# CDR3 mutations in a nanobody designed against Dnaaf10

The target was dynein axonemal assembly factor 10 (Dnaaf10) from Dictyostelium discoideum.

Target sequence: MSALGESNNKQNGKEILHNYVTKKLTSQPYSCQWIPTSCSVVTVGKKTSGGISKGDIKIHQLEFDDTSGDPKLNLVYENEFTNPFRCLSFFKQANQLQQQDNRKFITGDFNGQISEWDSDICDIPIWGVKGAHQGSISAIDAYADNLVVCGGKDGTIKVYDTRIKPNSANDNNGNNSSPISTFEQTNKSNCWSICTNDNNIIAGFENGDLNIYNLKTNSIQSTTKLNGGICSIDSNDRSNILNQFLITTNKSFISIASFNNNNNNNIEFKDYDINKEPNQTIWSGIYSPWNKKDNENIFTIAQGDGSVSMYRDDCKLIDKVLVSDLPILSLDYSKDRKGLLCCISLKKQLSILISPC

Starting nanobody, numbered sequentially along the chain: EVQLVESGGGLVQAGGSLRLFCAASGFTFSSYSMAWLRQAPGKRREWVALISEGGDTDYADSVKDRFTISRDNAKNTVSLQMNSLKPEDTAIYFCATREYFTEPDSRWIFDYWGQGTQVTVSS

Predicted complex (target, then binder):
């Protein structure tokens, strides 16, 4: 089955970045990701009715009309839960393009709870921690089969192993697992972004702090401060997340960090202005998993003006599309269908984009 | 039913002052953040000022030091004192609210909006 219909927008014979299909949702999504080994997207978010907010999980499948070939997003699952969800993460793998059987994901909510879900059966979480953070969990990232890293409003970074069963003794409130590591900060700035693998954690904060932790030594490895709150972090290589990583900010710029072998193993940061207007938020940025040949790293960012833009890692613009008249909050590349992205907006929309790379 | 009703708009000469009010009902006001936004003719809606449930304030650069947001939890109102008004401040002003503070950019995520009140600043 072709994942992409015949409805493509080409210019001079080349595929351009464009909105393939958009669906209005009945709730406000805050995060979206593709379900591995599928053409389906999970969205998590908040539904408010009568002054009462609840969380929801929706799963949409990209389908095509049998006659016209036109794309549509078919809602195949939804359910409501007590706490609104802020963020989600599937378990990332060292080789993101290799087919995987792990279709579990982790949510962080506005009340400090993390939960693990089986995307095939999302009625009840299969693991979780109540009160993992005081206040909202703004950032979560999961790796391999079991590693979960979360951070939030209380400024802490906590590391969990989902294989660790709750201690049944002296646990009368629903079996909370203890974190395997906790990192705290003196200034307690909100943690807005996390990127992890099994060796390192990169964490970004509201005050512009960027911290790198070593999971093998359970200690901080380096600190840096940028001139903007750090909205998102992604790495070009999940097996070595310090190789090159993209940092988006709420001050109209991004930073691309890379390892410098010639400078005592220091990380170099190159800042690029994305928007001439000050204080513009670049909500999310992610590398394409597809175009690794020729040392080219391509990334895509989602902006507060409702646009999605693709760049080379020297920050040369490849293409840009306006998706909404309100901010785009989250986006994700399919690891199963080259050229597909999903994104969500503050206009309660889920969109599928087609990209040239 | 959640309702936000703005008042206090009108015509004012440049250099003058106005005070906007927003009356809120249908939710637990003290638990919500409140904001003012504005939209000039032909332009996108822009954020103006925010006040958290705990009273912390933030302002757009274009209005900083001229505008003051405040809230009265006993009366379920939020107000915007606008001083040293300029023709550029001409817009429809909207009151908005949300239950959860959402980072990294709290200026855009609101659950409910009022219908707006017109402010016109003549030169």
């Amino acid at each position: 089955m072709s994942a992409l219909g015949e409805s493509n927008n080409k210019q001079n014979g080349k595929e351009i970045l464009h909105n393939y299909v958009t669906k209005k949702l009945t709730s406000q999504p805050y995060s979206c990701q593709w379900i591995p080994t599928s053409c389906s997207v999970v969205t998590v978010g908040k539904k408010t009715s009568g002054g009462i907010s609840k969380g929801d999980i929706k799963i949409h499948q990209l389908e095509f009309d049998d006659t016209s070939g036109d794309p549509k997003l078919n809602l195949v699952y939804e359910n409501e839960f007590t706490n609104p969800f802020r963020c989600l993460s599937f378990f990332k793998q060292a080789n993101q393009l290799q087919q995987q059987d792990n279709r579990k994901f982790i949510t962080g909510d506005f009340n400090g709870q993390i939960s693990e879900w089986d995307s095939d059966i999302c009625d009840i979480p299969i693991w979780g921690v109540k009160g993992a953070h005081q206040g909202s969990i703004s950032a979560i990232d999961a790796y391999a089969d079991n590693l979960v890293v979360c951070g939030g409003k209380d400024g802490t970074i906590k590391v969990y192993d989902t294989r660790i069963k709750p201690n049944s003794a002296n646990d009368n409130n629903g079996n909370n697992s203890s974190p395997i590591s906790t990192f705290e900060q003196t200034n307690k700035s909100n943690c807005w972004s996390i990127c992890t693998n099994d060796n390192n954690i990169i964490a970004g904060f509201e005050n512009g702090d960027l911290n790198i932790y070593n999971l093998k030594t359970n200690s901080i490895q380096s600190t840096t401060k940028l001139n903007g709150g750090i909205c998102s972090i992604d790495s070009n290589d999940r097996s070595n997340i310090l190789n090159q990583f993209l940092i988006t900010t709420n001050k109209s710029f991004i930073s691309i960090a890379s390892f410098n072998n010639n400078n005592n193993n220091n990380i170099e940061f190159k800042d690029y202005d994305i928007n001439k207007e000050p204080n513009q938020t670049i909500w999310s940025g992610i590398y394409s998993p597809w175009n690794k040949k020729d040392n080219e790293n391509i990334f895509t960012i989602a902006q507060g003006d409702g646009s999605v833009s693709m760049y080379r890692d020297d920050c040369k613009l490849i293409d840009k599309v306006l998706v909404s008249d309100l901010p785009i909050l989250s986006l994700d590349y399919s690891k199963d269908r080259k050229g597909l992205l999903c994104c969500i907006s503050l206009k309660k929309q889920l969109s599928i984009l087609i990209s040239p790379c | 039913e959640v309702q936000l009703v703005e008042s206090g708009g009108g015509l004012v000469q440049a250099g003058g002052s106005l005070r906007l009010f927003c009356a809120a009902s249908g939710f637990t006001f003290s638990s919500y953040s409140m904001a003012w936004l504005r939209q000039a003719p032909g332009k996108r809606r822009e954020w103006v000022a925010l006040i958290s449930e705990g009273g912390d304030t933030d302002y757009a650069d274009s209005v900083k030091d001229r505008f003051t947001i405040s809230r009265d939890n006993a009366k379920n109102t939020v107000s915007l004192q606008m001083n040293s008004l300029k023709p550029e401040d001409t817009a429809i002003y909207f009151c908005a609210t949300r239950e959860y503070f959402t980072e990294p950019d709290s200026r855009w995520i609101f659950d409910y909006w009022g219908q707006g009140t017109q402010v016109t600043v003549s030169s």

All structures and binding effects described here came from computation, not measurement.

## T102M

The first step replaced binder Thr102 with a longer, nonpolar methionine. The starting design had no reliable placement on the target, so the threonine's contacts were unknown. With T102M, the nanobody was predicted to bind about as well as before. Its placement stayed uncertain, and the start remained the current lead.

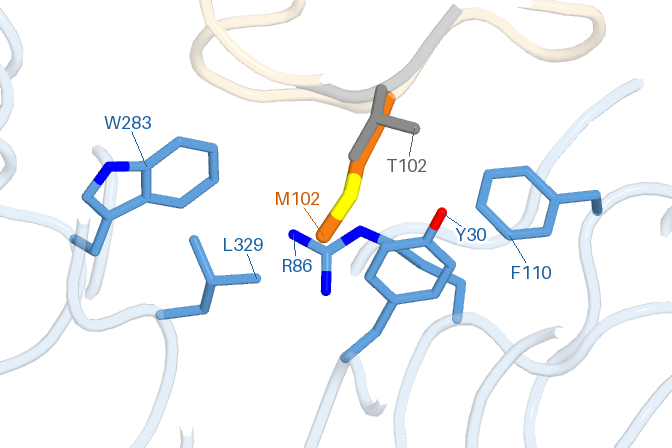
T102M, with the old side chain in gray, the new one in orange, and target Tyr30, Arg86, Phe110, Trp283 and Leu329 in blue. These views use one predicted model apiece and draw its polar contacts as dashes; the text goes by what most predictions agree on, which may be fewer bonds.

## E99Y

Binder Glu99, also without assignable contacts, became tyrosine. Swapped into the current lead, E99Y impaired predicted binding and was dropped. Neither complex was modelled well enough to show why.

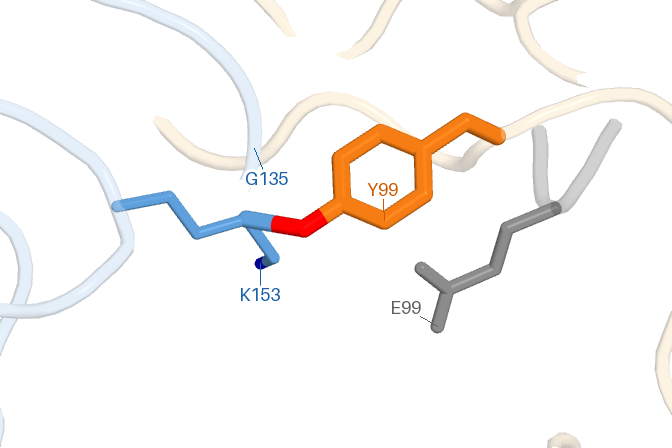
E99Y near target Gly135 and Lys153, with the old binder laid onto the new pose.

## T102V

Binder Thr102, its partners still undefined, was changed to valine. The variant was predicted to bind tighter and became the current lead. A defined complex emerged, with Val102 nestled against target Tyr30, Arg86, Phe110 and Trp283. Valine keeps threonine's branched shape but has a methyl in place of the hydroxyl, which probably suited this largely aromatic pocket. Since methionine had not helped, shape seemed to matter as well as hydrophobicity.

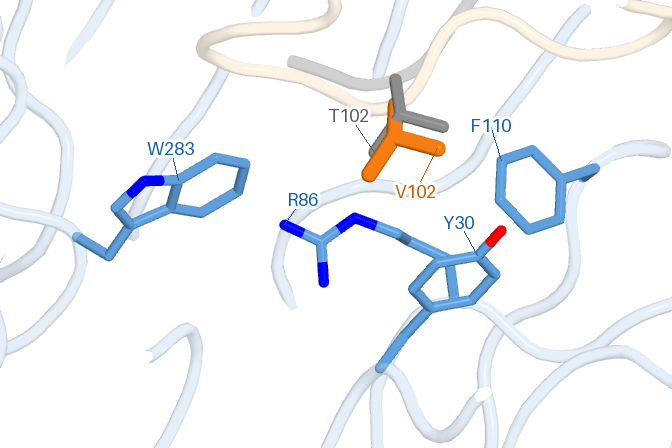
T102V among target Tyr30, Arg86, Phe110 and Trp283.

## F101M

Binder Phe101, which only grazed target Phe110, was mutated to methionine. The computed verdict was roughly neutral, and the mutation was not kept. Met101 was just as peripheral. Contacts gained elsewhere, such as binder Ile109 with target Tyr30, may have offset losses such as binder Val102 with target Trp283.

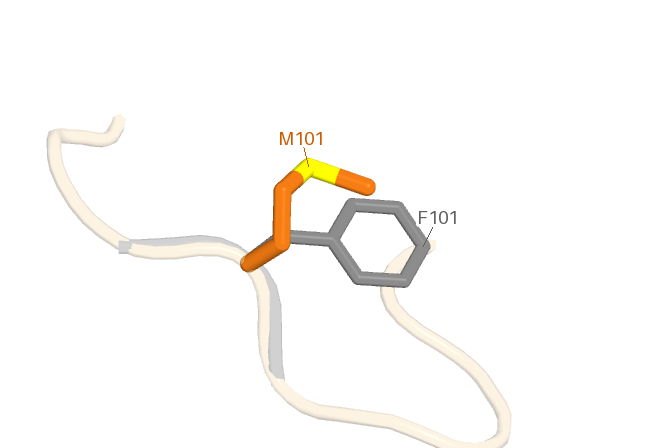
F101M, with no target residue close enough to be drawn.

## P104S

Binder Pro104 lay against target Trp192, Cys231 and Trp283. Given P104S, the nanobody was expected to bind far worse, so proline stayed. The variant could not be placed reliably. A small polar serine probably could not replace the ring's packing against the tryptophans or its restraint on the loop.

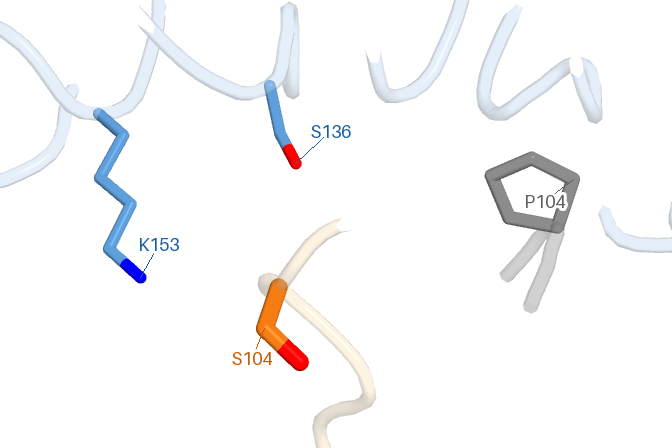
P104S near target Ser136 and Lys153, with the old binder laid onto the new pose.

## P104W

Tryptophan was next put in place of the same proline, beside target Trp192, Cys231 and Trp283. This change severely impaired predicted binding and was discarded. No dependable binding mode remained. As both a small and a large replacement fared badly, proline's compact, rigid shape was probably what counted.

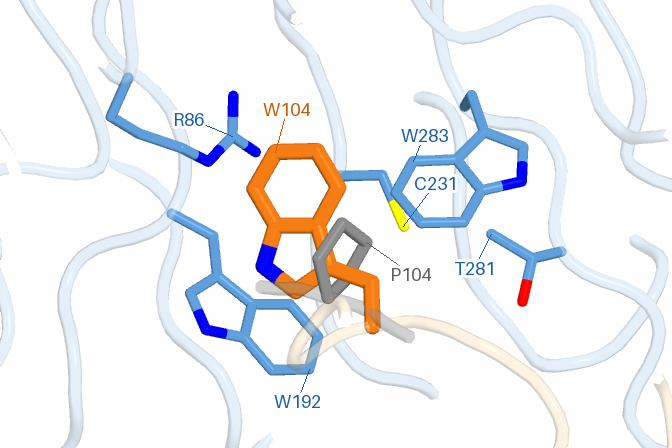
P104W with target Arg86, Trp192, Cys231, Thr281 and Trp283.

## V102Y

Binder Val102, surrounded by target Tyr30, Arg86, Phe110 and Trp283, was enlarged to tyrosine. Against the current lead, the variant was predicted to bind more weakly, and valine was retained. The complex became uncertain, perhaps because the ring was too large for the pocket.

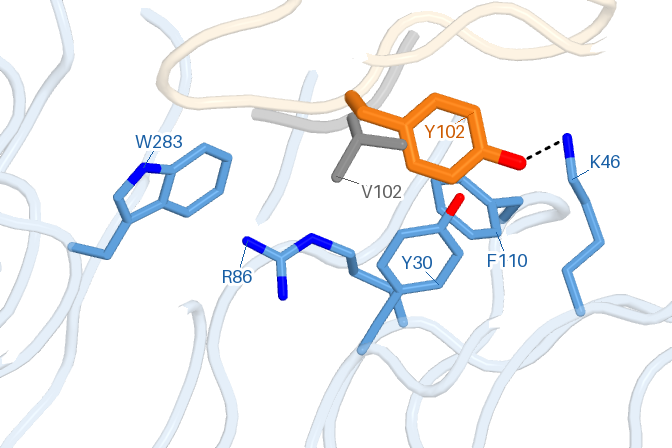
V102Y with target Tyr30, Lys46, Arg86, Phe110 and Trp283.

## D105V

Valine replaced binder Asp105, which hydrogen-bonded to target Thr281 and rested against both it and Trp283. The computed result was a large loss, and aspartate stayed. The variant had no trustworthy placement, plausibly because a nonpolar side chain could not maintain the polar contact.

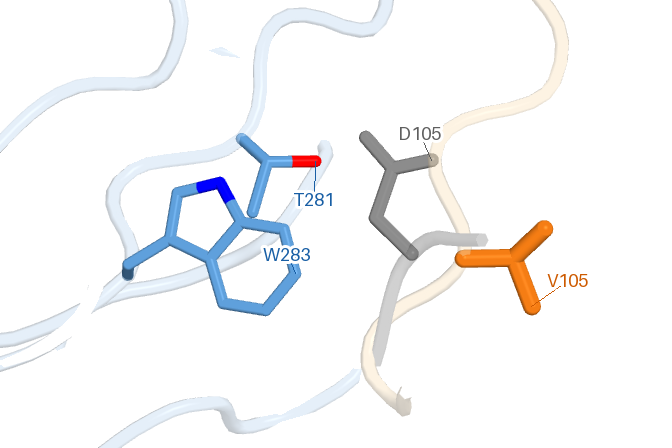
D105V beside target Thr281 and Trp283.

## F101E

Binder Phe101, in marginal contact with target Phe110, became a charged glutamate. With F101E, the nanobody was predicted to bind better, and this variant became the current lead. Glu101 only brushed target Phe110 and Ser136, while binder Glu103 lost its packing against target Ser138. These contacts did not explain the gain.

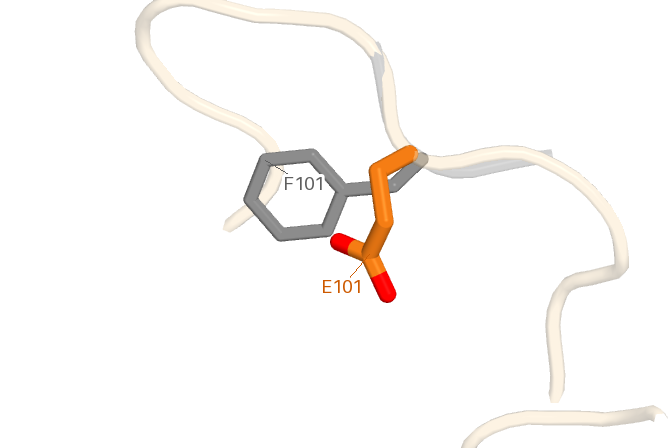
F101E, with no target residue near enough to be shown.

## V102W and W108F

This step changed binder Val102, in its aromatic pocket, to tryptophan, and binder Trp108, which skimmed target Leu346, to phenylalanine. Together the mutations impaired modelled binding, and neither was kept.

Trp102 still met target Tyr30 but traded its other partners for Gln28, Lys46 and Leu346. Phe108 made no consistent contact. Binder Glu99 and Glu103 gained backbone hydrogen bonds, while binder Tyr112 lost its packing against target Gly51. The shift suggested that tryptophan, like tyrosine, was too bulky at 102, although W108F may have contributed to the loss.

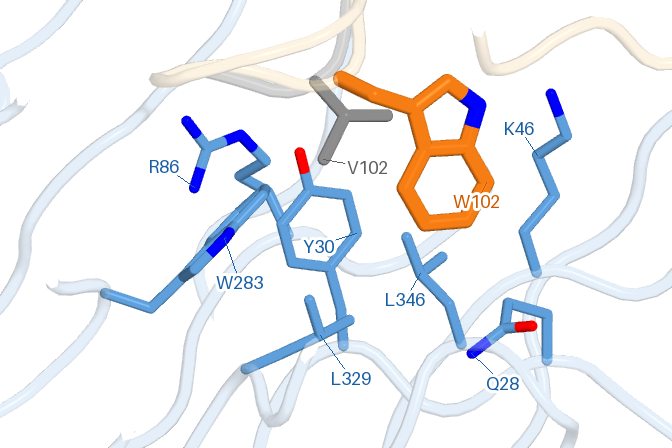
V102W with target Gln28, Tyr30, Lys46, Arg86, Trp283, Leu329 and Leu346.

## D105I and Y112Q

Isoleucine replaced binder Asp105, the hydrogen-bond partner of target Thr281. Glutamine replaced binder Tyr112, which lay against target Thr48 and Gly51 and hydrogen-bonded to the Gly51 backbone. The variant was predicted to bind far more weakly than the current lead and was set aside. Its position on the target was unresolved. Both sets of contacts may have suffered, but the two effects could not be separated.

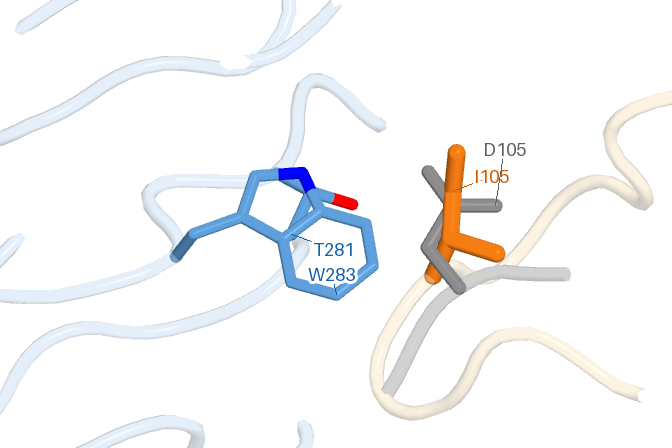
D105I beside target Thr281 and Trp283.

## E103Y and W108Y

Binder Glu103 and Trp108 both became tyrosine. Glu103 had hydrogen-bonded to target Arg86 through its own backbone, touched and hydrogen-bonded to target Trp192, and sat near the like charge of target Glu206. Trp108 had only grazed target Leu346. The computed verdict was a gain, making this variant the current lead.

Tyr103 kept the backbone bond and lay against target Asn190 and Trp192, without the hydrogen bond to the latter. Tyr108 remained marginal. Aromatic packing and relief of charge repulsion at 103 offered a plausible explanation, but neither mutation was tested alone.

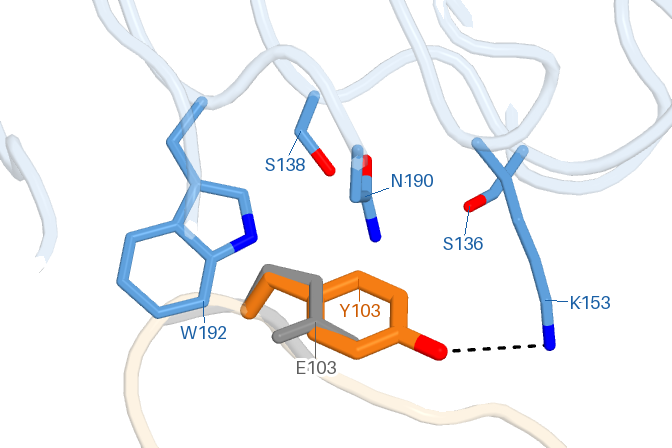
E103Y with target Ser136, Ser138, Lys153, Asn190 and Trp192.

## D105L

Binder Asp105 still engaged target Thr281 and Trp283. Given D105L, the nanobody was expected to bind worse, and the current lead stood. Leu105 found no lasting partner. Binder Pro104 and Ile109 gained some packing, but hydrogen bonds were lost from binder Tyr103 to target Arg86 and from binder Arg107 to target Asn279. Aspartate therefore appeared to help position the surrounding loop, consistent with the valine and isoleucine variants.

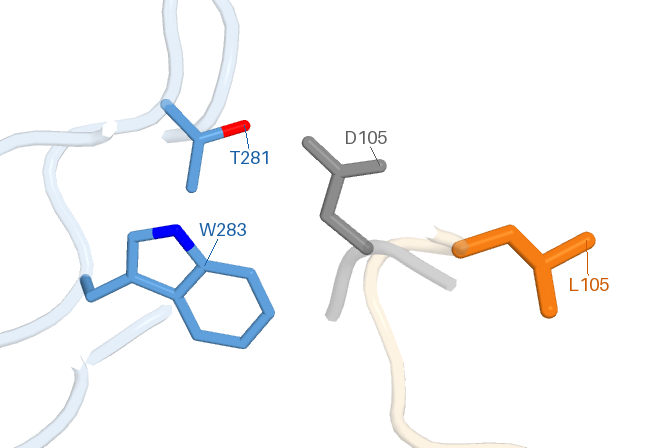
D105L beside target Thr281 and Trp283.

## Y112N

Binder Tyr112, which rested on target Gly51 and hydrogen-bonded to its backbone, was shortened to asparagine. In the current lead, this change impaired predicted binding, so it was not adopted. Asn112 made no persistent contact, and binder Tyr32 also lost its hydrogen bond to Gly51. Asparagine was probably too short to reach this target loop.

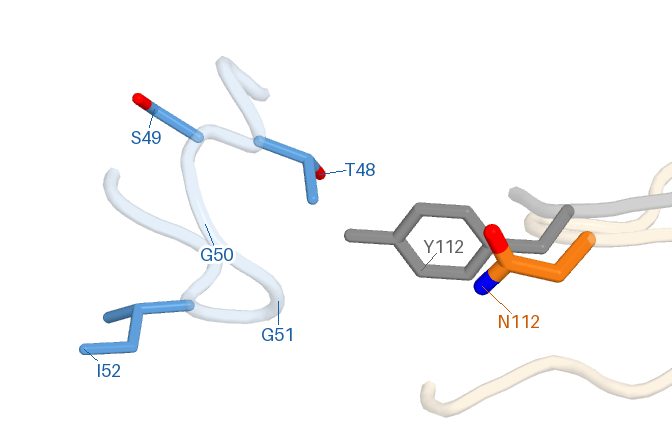
Y112N with target Thr48, Ser49, Gly50, Gly51 and Ile52.

## F101E, T102V, E103Y and W108Y combined

The best design carried these four mutations and was predicted to bind far better than the start, with a confidently modelled interface.

Final sequence: EVQLVESGGGLVQAGGSLRLFCAASGFTFSSYSMAWLRQAPGKRREWVALISEGGDTDYADSVKDRFTISRDNAKNTVSLQMNSLKPEDTAIYFCATREYEVYPDSRYIFDYWGQGTQVTVSS

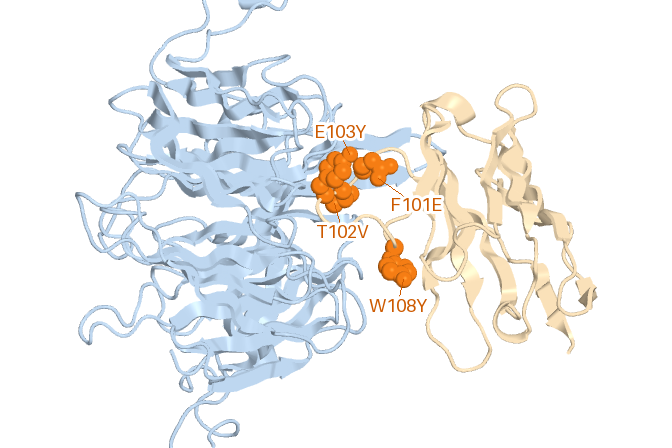
The final complex, with the target in pale blue, the binder in pale orange and the side chains that differ from the start as orange spheres.

The predictions favored a CDR3 fitted closely to the target's aromatic residues. On the binder, this meant a small, branched, nonpolar valine at 102, against target Tyr30, Arg86, Phe110 and Trp283, and a proline at 104, against target Trp192, Cys231 and Trp283. Tyrosine at 103, beside target Trp192, was favored when paired with Tyr108. Binder Tyr100 added packing against target Pro84 and Phe110, as did binder Ile109 against target Trp283 and Leu346. The peripheral position 101 did best with glutamate, for unclear reasons.

Around this core, the predictions favored binder Asp105 bonding to target Thr281, and binder Tyr112 reaching target Gly51 alongside binder Tyr32. Binder Glu99 and Arg107 hydrogen-bonded to target Ser53 and Asn279, respectively, and binder Asp111 formed a salt bridge with target Lys46. The changes to avoid, on these predictions, were bulky aromatics at 102, replacement of Pro104, aliphatic side chains at 105, smaller amides at 112 and, at least in the starting design, tyrosine at 99.